User: A tyrosine on one of the target's helices, right next to a glutamate, marks the site in question. The target is a DnaA C-terminal domain-containing protein from Mesorhizobium, possibly just one domain of it, and the binder is a nanobody, numbered sequentially along its chain.

Target sequence: MKRVAEKSRPKRVATTLHAMIKQRGIPEWVRQIVRETCIEYGVPMVRVLGACRRAEVCLARYAAIYRVKHIRRRASAKKIGEWFGRDHTSVFFALARHAEITGRPSLTRYALVSCANPKRRPKPRKIR

Starting nanobody: QVQLQESGGGLVQAGSSLRLACAATGSSFKFNYMGWYRQAPGKQRGMVAIITRKGLPFYADSVKGRFTISRDNAKNTVYLQMNSLKPEDTATYYCHAINYGDRGPTFPSDAYWGQGTQVTVSS

How do they fit together?

Reply: All structures and outcomes here come from computation, with no measurements behind them. The tyrosine is the target's Tyr41, surrounded by the binder's Tyr33, Tyr37, Ile98 and Tyr100. The binder's CDR2 lies against target Leu59 and Ile101, while its CDR3 stretches from target Glu40 to Arg67, His70 and Arg104.

User: Each design mutates the binder of the best design so far. What do Pro108Arg and Asp110Thr do in CDR3?

Reply: The modelled interface improves, and both are kept. Pro108 only grazes target Glu40, and neither Arg108 nor either residue at 110 makes a lasting contact. Elsewhere, binder Phe107 settles against target His70 and Arg104 as binder Pro105 leaves His70. The loop may be rearranging, but neither mutation can be credited alone.

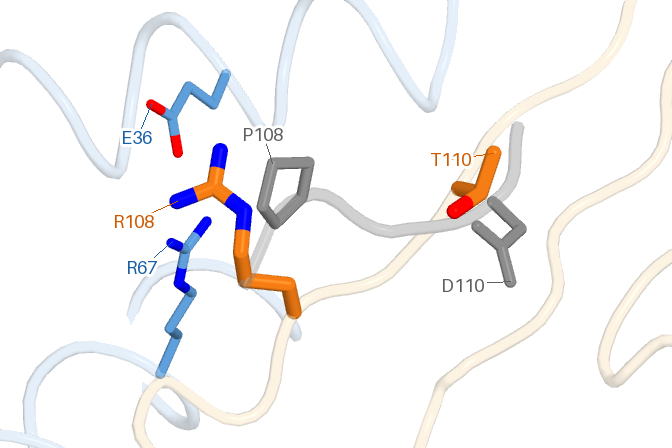
Pro108Arg and Asp110Thr near target Glu36 and Arg67, with old side chains gray, new ones orange and target residues blue. Here and below, any dashes link polar atoms that lie close in one sampled model; a bond that most other predictions lack is treated as absent in the text.

User: What about Phe58Arg in CDR2, with His96Arg and Phe107Trp in CDR3?

Reply: Predicted affinity is far lower, and the design is dropped. Beforehand, Phe58 rests on target Ala55 and Leu59, His96 hydrogen-bonds to the backbone of target Glu40, and Phe107 lies by target His70 and Arg104. The variant has no reliable placement, so the damage cannot be traced to any one mutation.

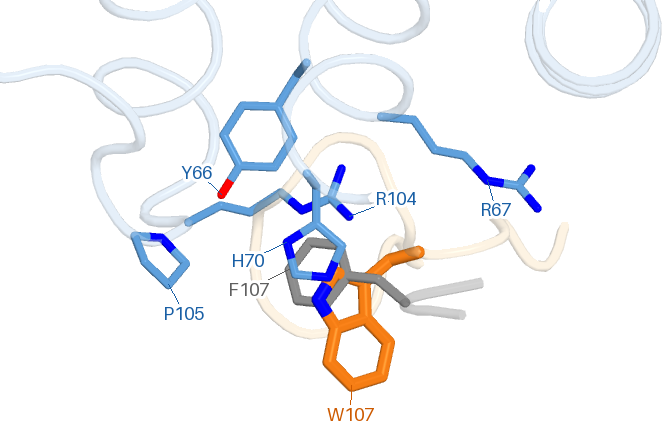
Phe107Trp overlaid on the earlier pose, near target Tyr66, Arg67, His70 and Arg104.

User: And Thr52Ser in CDR2?

Reply: Predicted affinity is higher, making this the best design so far. Thr52 hardly reaches target Ile101, whereas Ser52 packs against it and hydrogen-bonds to its backbone. Binder Phe58 also shifts from target Ala55 toward Ile101. Removing the methyl group probably lets the hydroxyl approach more closely.

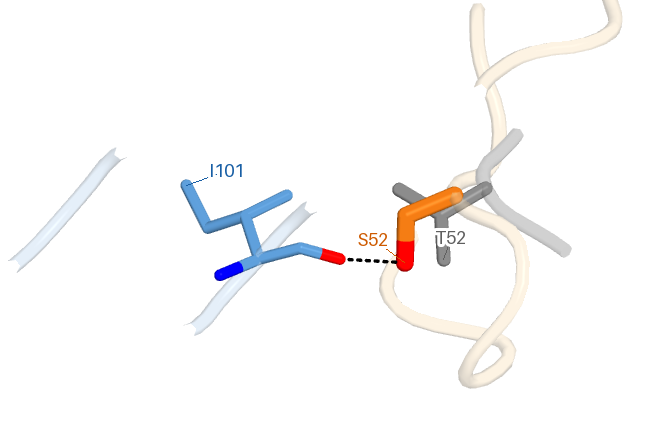
Thr52Ser beside target Ile101.

User: How does Ile50Ala, also in CDR2, fare?

Reply: The modelled interface is about the same, so Ile50 stays. Isoleucine only brushes target Leu59, and alanine has no consistent contact, which suggests there is little packing to lose. Binder Asn32 gives up its hydrogen bond to the backbone of target Thr102, while binder Phe107 picks up target Tyr66.

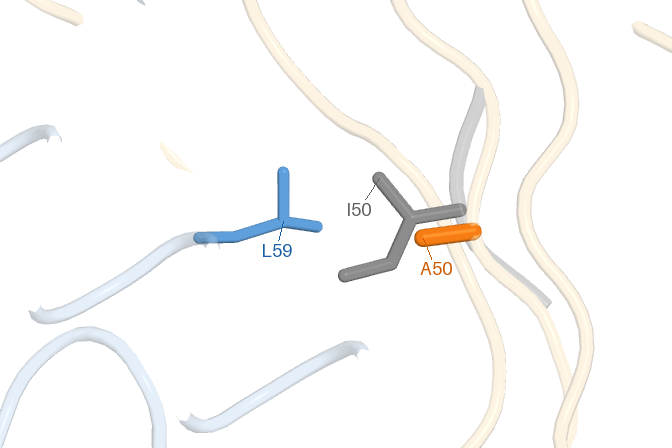
Ile50Ala beside target Leu59.

User: What happens with Phe107Pro in CDR3?

Reply: The modelled interface deteriorates sharply, and the mutation is set aside. Phe107 has only glancing contact with target Arg67, His70 and Arg104 at this stage, yet the proline variant finds no convincing pose. Those contacts do not explain so large a loss. Proline's restricted backbone may disturb the loop in this sequence.

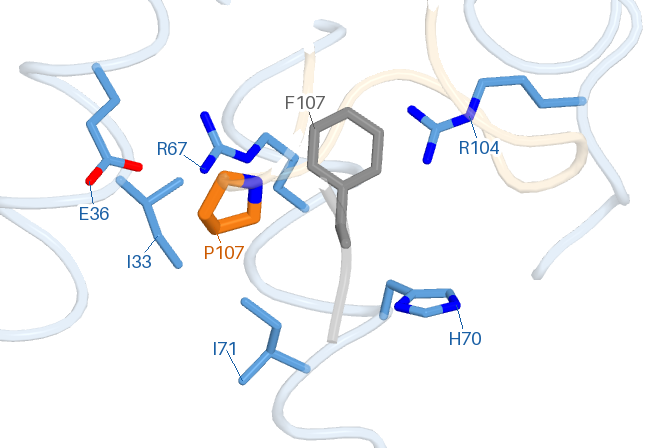
Phe107Pro overlaid on the earlier pose, near target Arg67, His70, Ile71 and Arg104.

User: What does Tyr33Leu do in CDR1?

Reply: It gives higher predicted affinity and is carried forward. Tyr33 spreads across target Tyr41, Leu59, Ile101 and Thr102, while Leu33 touches only Tyr41. Binder Thr106 gains a backbone hydrogen bond to target Arg67, and binder Lys54 loses its bond to the backbone of target Glu100. Since the side chain itself touches less, the benefit may come from a smaller hydrophobic group letting its neighbors settle.

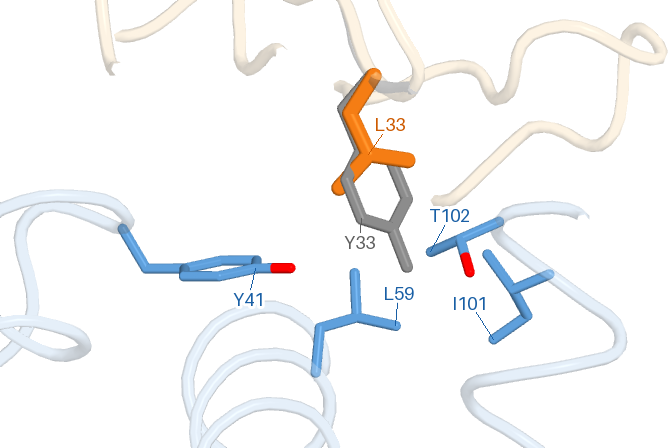
Tyr33Leu among target Tyr41, Leu59, Ile101 and Thr102.

User: And Tyr100Asp in CDR3?

Reply: Predicted affinity is lower, so the tyrosine remains. Tyr100 hydrogen-bonds to target Tyr41 and packs against His98, Thr102 and Arg104. Asp100 trades all that for a salt bridge with Arg104, and binder residues 106 and 107 lose contacts with target Arg67 and His70. The charge pair apparently cannot make up for a ring that fills the space and carries a well-placed hydroxyl.

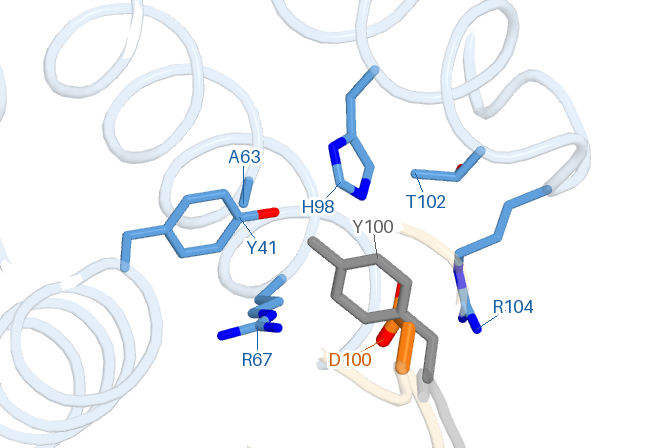
Tyr100Asp among target Tyr41, His98, Thr102 and Arg104.

User: How about Ile98Met, in the same loop?

Reply: The modelled interface deteriorates, and Ile98 is retained. Isoleucine sits on target Tyr41. Methionine keeps that contact and also reaches Glu40, while the backbone of binder Phe107 gains a hydrogen bond to target Arg104. The contacts leave the loss unexplained, though a rigid, branched side chain may fit here at less cost than a flexible one.

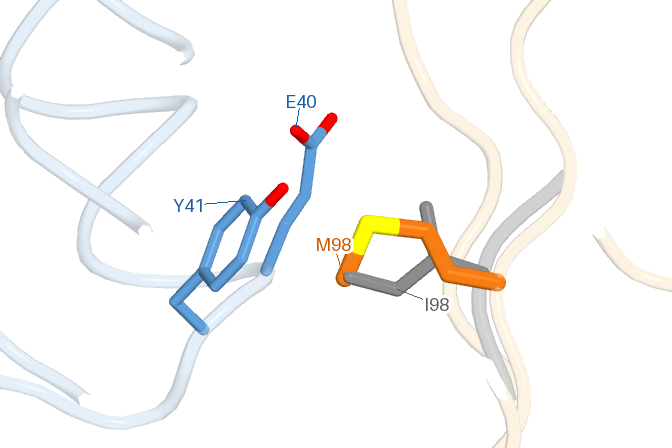
Ile98Met beside target Glu40 and Tyr41.

User: What comes of pairing Phe58Arg in CDR2 with Arg108Leu in CDR3?

Reply: Predicted affinity is much lower, and neither is kept. Phe58 covers target Leu59 and Ile101, whereas Arg58 loses Leu59 and brings a positive charge close to target Arg97. Leu108 removes a similar charge pairing with target Arg67 but scarcely touches that residue, and binder Ser109 swaps its hydrogen bond from target Glu40 to Arg67. Lost hydrophobic packing and repulsion at 58 are plausible causes, although the mutations are not separated.

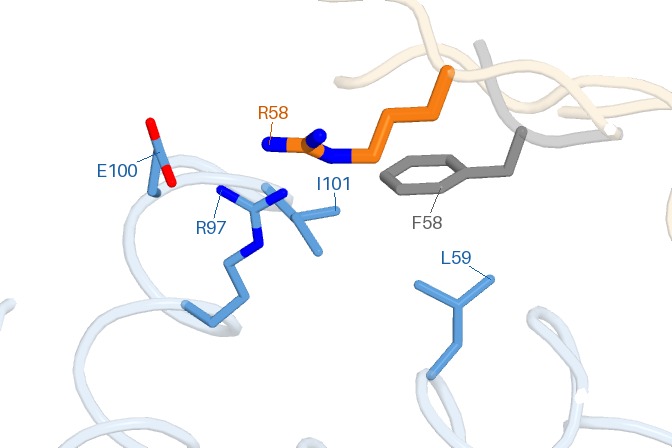
Phe58Arg near target Leu59, Arg97 and Ile101.

User: And Ser52Arg and Leu56Val in CDR2, together with Phe107Met in CDR3?

Reply: The modelled interface deteriorates severely, so all three are discarded. Before the change, Ser52 nestles against target Ile101, Leu56 skims Arg97 and Ile101, and Phe107 leans on His70. Afterward the binder cannot be positioned with confidence. Arginine could be too bulky where serine outperforms threonine, but the other mutations may share the blame.

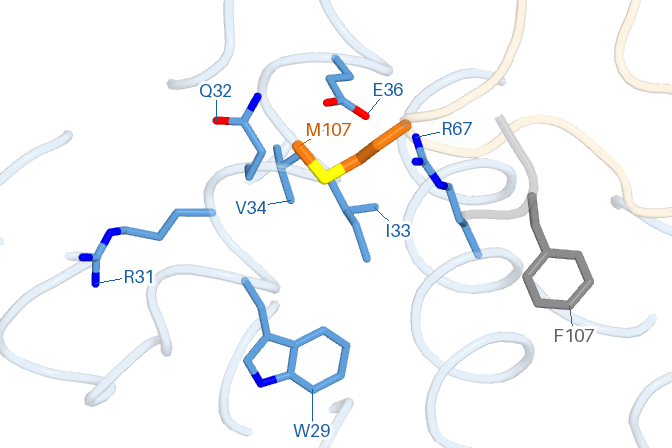
Phe107Met overlaid on the earlier pose, near target Trp29, Ile33, Glu36 and Arg67.

User: What does Phe107Pro do in the present sequence?

Reply: This time the modelled interface improves, giving a new best design so far. Phe107 contacts target His70, while Pro107 fits against both His70 and Ile71. Binder Ser109 replaces Thr106 as a hydrogen-bond partner of target Arg67, and binder Arg108 no longer crowds that like charge. Only Tyr33Leu distinguishes this design from the earlier proline variant, so the effect seems to depend on context, though uncertainty in the predicted pose may also contribute.

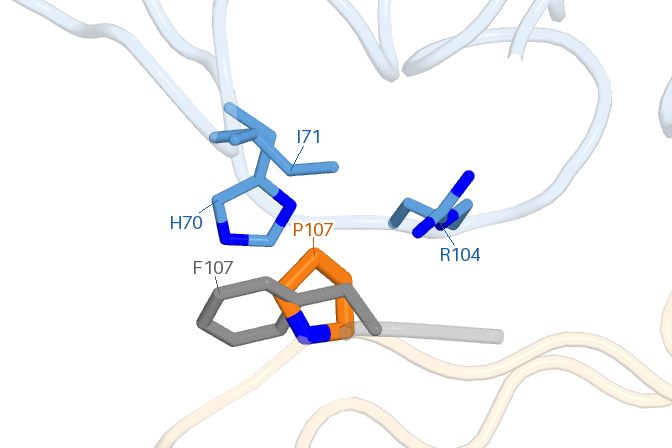
Phe107Pro beside target His70, Ile71 and Arg104.

User: How does His96Tyr fare at the base of CDR3?

Reply: Predicted affinity is far lower, and His96 stays. The histidine hydrogen-bonds to the backbone of target Glu40, and with tyrosine no dependable pose emerges. A longer side chain probably cannot fit while making that bond. The earlier design containing His96Arg is consistent with this, although it has other mutations too.

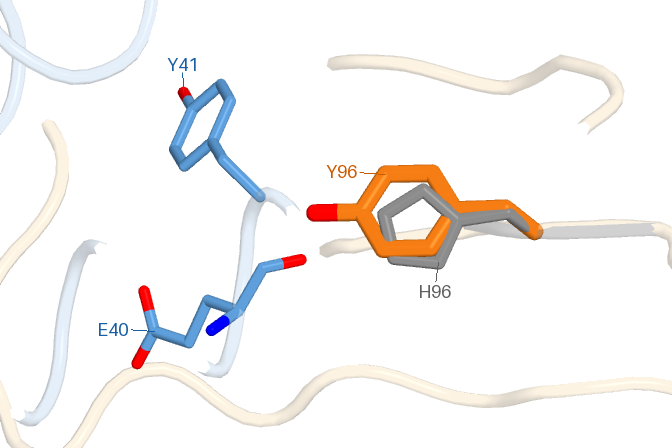
His96Tyr overlaid on the earlier pose, beside target Glu40 and Tyr41.

User: What about Tyr100Gln in CDR3?

Reply: The modelled interface deteriorates greatly, and the design is dropped. Gln100 hydrogen-bonds to target His98 but gives up the tyrosine's bond to Tyr41 and its packing on His98, Thr102 and Arg104. Binder Asp102 also loses a salt bridge to target Arg104, and binder Ile50 leaves target Leu59. As with aspartate, a new polar contact seems a poor substitute for the aromatic ring.

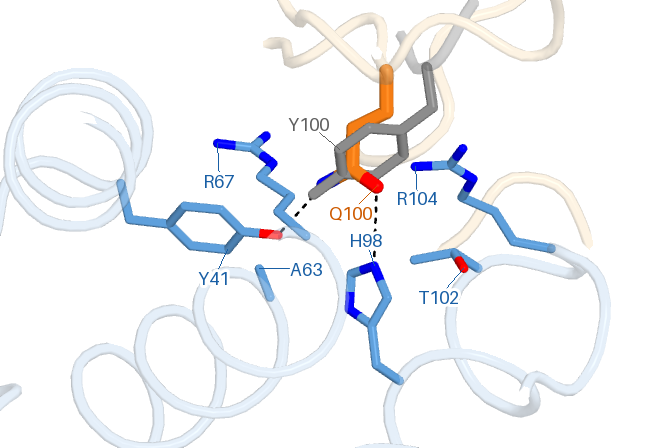
Tyr100Gln among target Tyr41, His98, Thr102 and Arg104.

User: And Leu56Ile and Pro57Thr in CDR2, plus Ser109Gly in CDR3?

Reply: Together they yield higher predicted affinity, and all are carried forward. Ile56 packs against target Ile101, which leucine only grazes, and position 57 has no stable contact either way. Gly109 loses the serine's hydrogen bonds to target Glu40 and Arg67. Binder Phe58 regains target Ala55, and binder Arg108 forms a salt bridge with target Glu36 while returning close to Arg67. Snugger CDR2 packing may help, but the individual contributions are unknown.

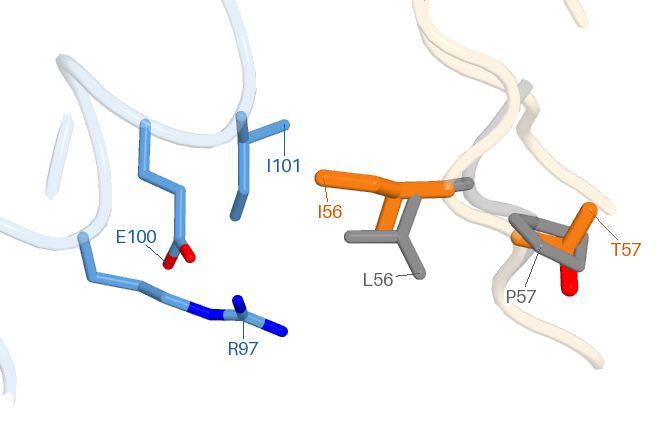
Leu56Ile and Pro57Thr near target Arg97, Glu100 and Ile101.

User: What does Arg108Ser do in CDR3?

Reply: Predicted affinity is essentially unchanged, and Arg108 remains. Serine still touches target Arg67, but removes both the salt bridge to Glu36 and the like-charge pairing with Arg67. The lost attraction and the relieved repulsion may roughly cancel.

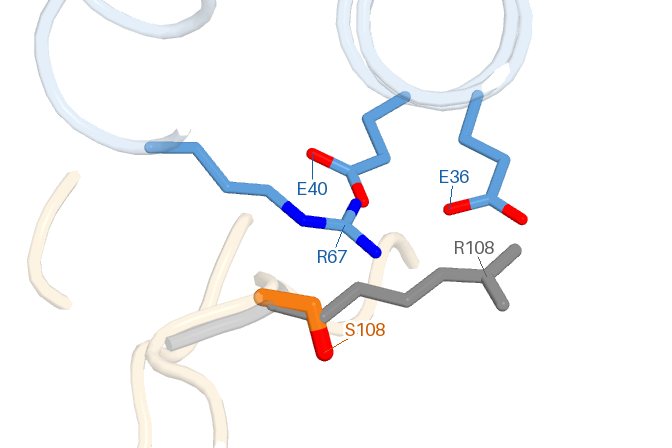
Arg108Ser near target Glu36, Glu40 and Arg67.

User: And Pro107His next door?

Reply: The modelled interface holds about steady, so proline is retained. Both residues pack on target His70 and hydrogen-bond through their backbone to target Arg104. Histidine adds a hydrogen bond to His70 but loses the contact with Ile71, apparently an even exchange.

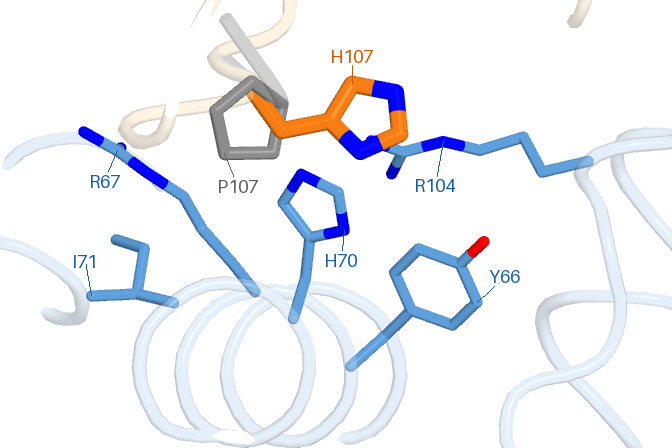
Pro107His near target His70, Ile71 and Arg104.

User: What is the effect of Gly109Asp in the same loop?

Reply: Predicted affinity is much lower, and glycine stays. Gly109 lightly touches target Glu40, while Asp109 has no lasting partner, and binder Arg108 pulls away from target Glu36 and Arg67. Given the result for Arg108Ser, the lost salt bridge alone is unlikely to explain this. A negative charge near Glu40 may displace the loop in a way that neutral serine and glycine do not.

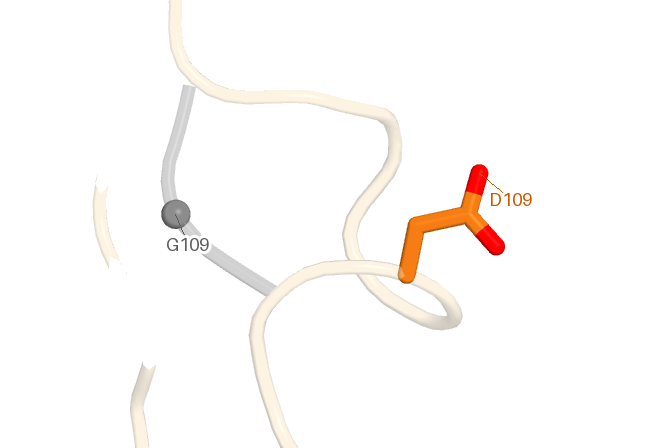
Gly109Asp, with no target residue close enough to be drawn.

User: Which design comes out best overall, and what does this target want?

Reply: The best carries Tyr33Leu, Thr52Ser, Leu56Ile, Pro57Thr, Phe107Pro, Pro108Arg, Ser109Gly and Asp110Thr. Its predicted affinity is far higher than that of the starting nanobody, and its interface is modelled with confidence.

Final sequence: QVQLQESGGGLVQAGSSLRLACAATGSSFKFNLMGWYRQAPGKQRGMVAIISRKGITFYADSVKGRFTISRDNAKNTVYLQMNSLKPEDTATYYCHAINYGDRGPTPRGTAYWGQGTQVTVSS

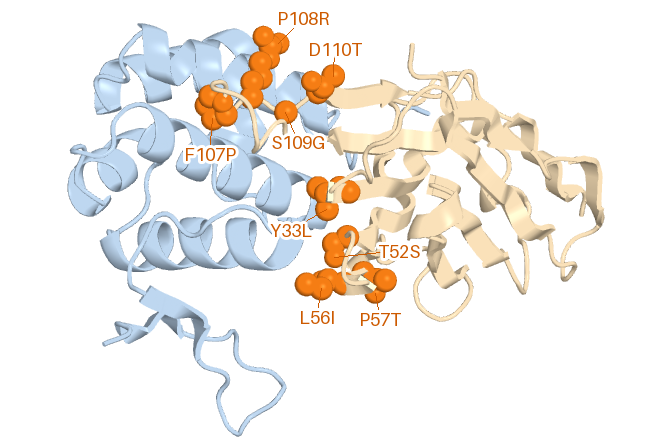
The final complex, with the target pale blue, the binder pale orange and side chains that differ from the start as orange spheres.

The predictions favor surrounding target Tyr41 with compact hydrophobic side chains, Leu33 and Ile98, along with Tyr100, which supplies both a ring and a hydroxyl. Binder His96, Tyr37 and Asn32 hydrogen-bond to the target's backbone at Glu40, Tyr41 and Thr102. The hydrophobic patch at target Leu59 and Ile101 suits a small Ser52, accompanied by Ile56 and Phe58. Against target His70, proline or histidine works at 107 in the final sequence context, while 108 accepts arginine or serine.

The predictions disfavor aspartate or glutamine at 100, tyrosine at 96, methionine at 98 and an acidic side chain at 109. Arginine at 52, 58 or 96 also looks risky, though it appears only in combination with other mutations.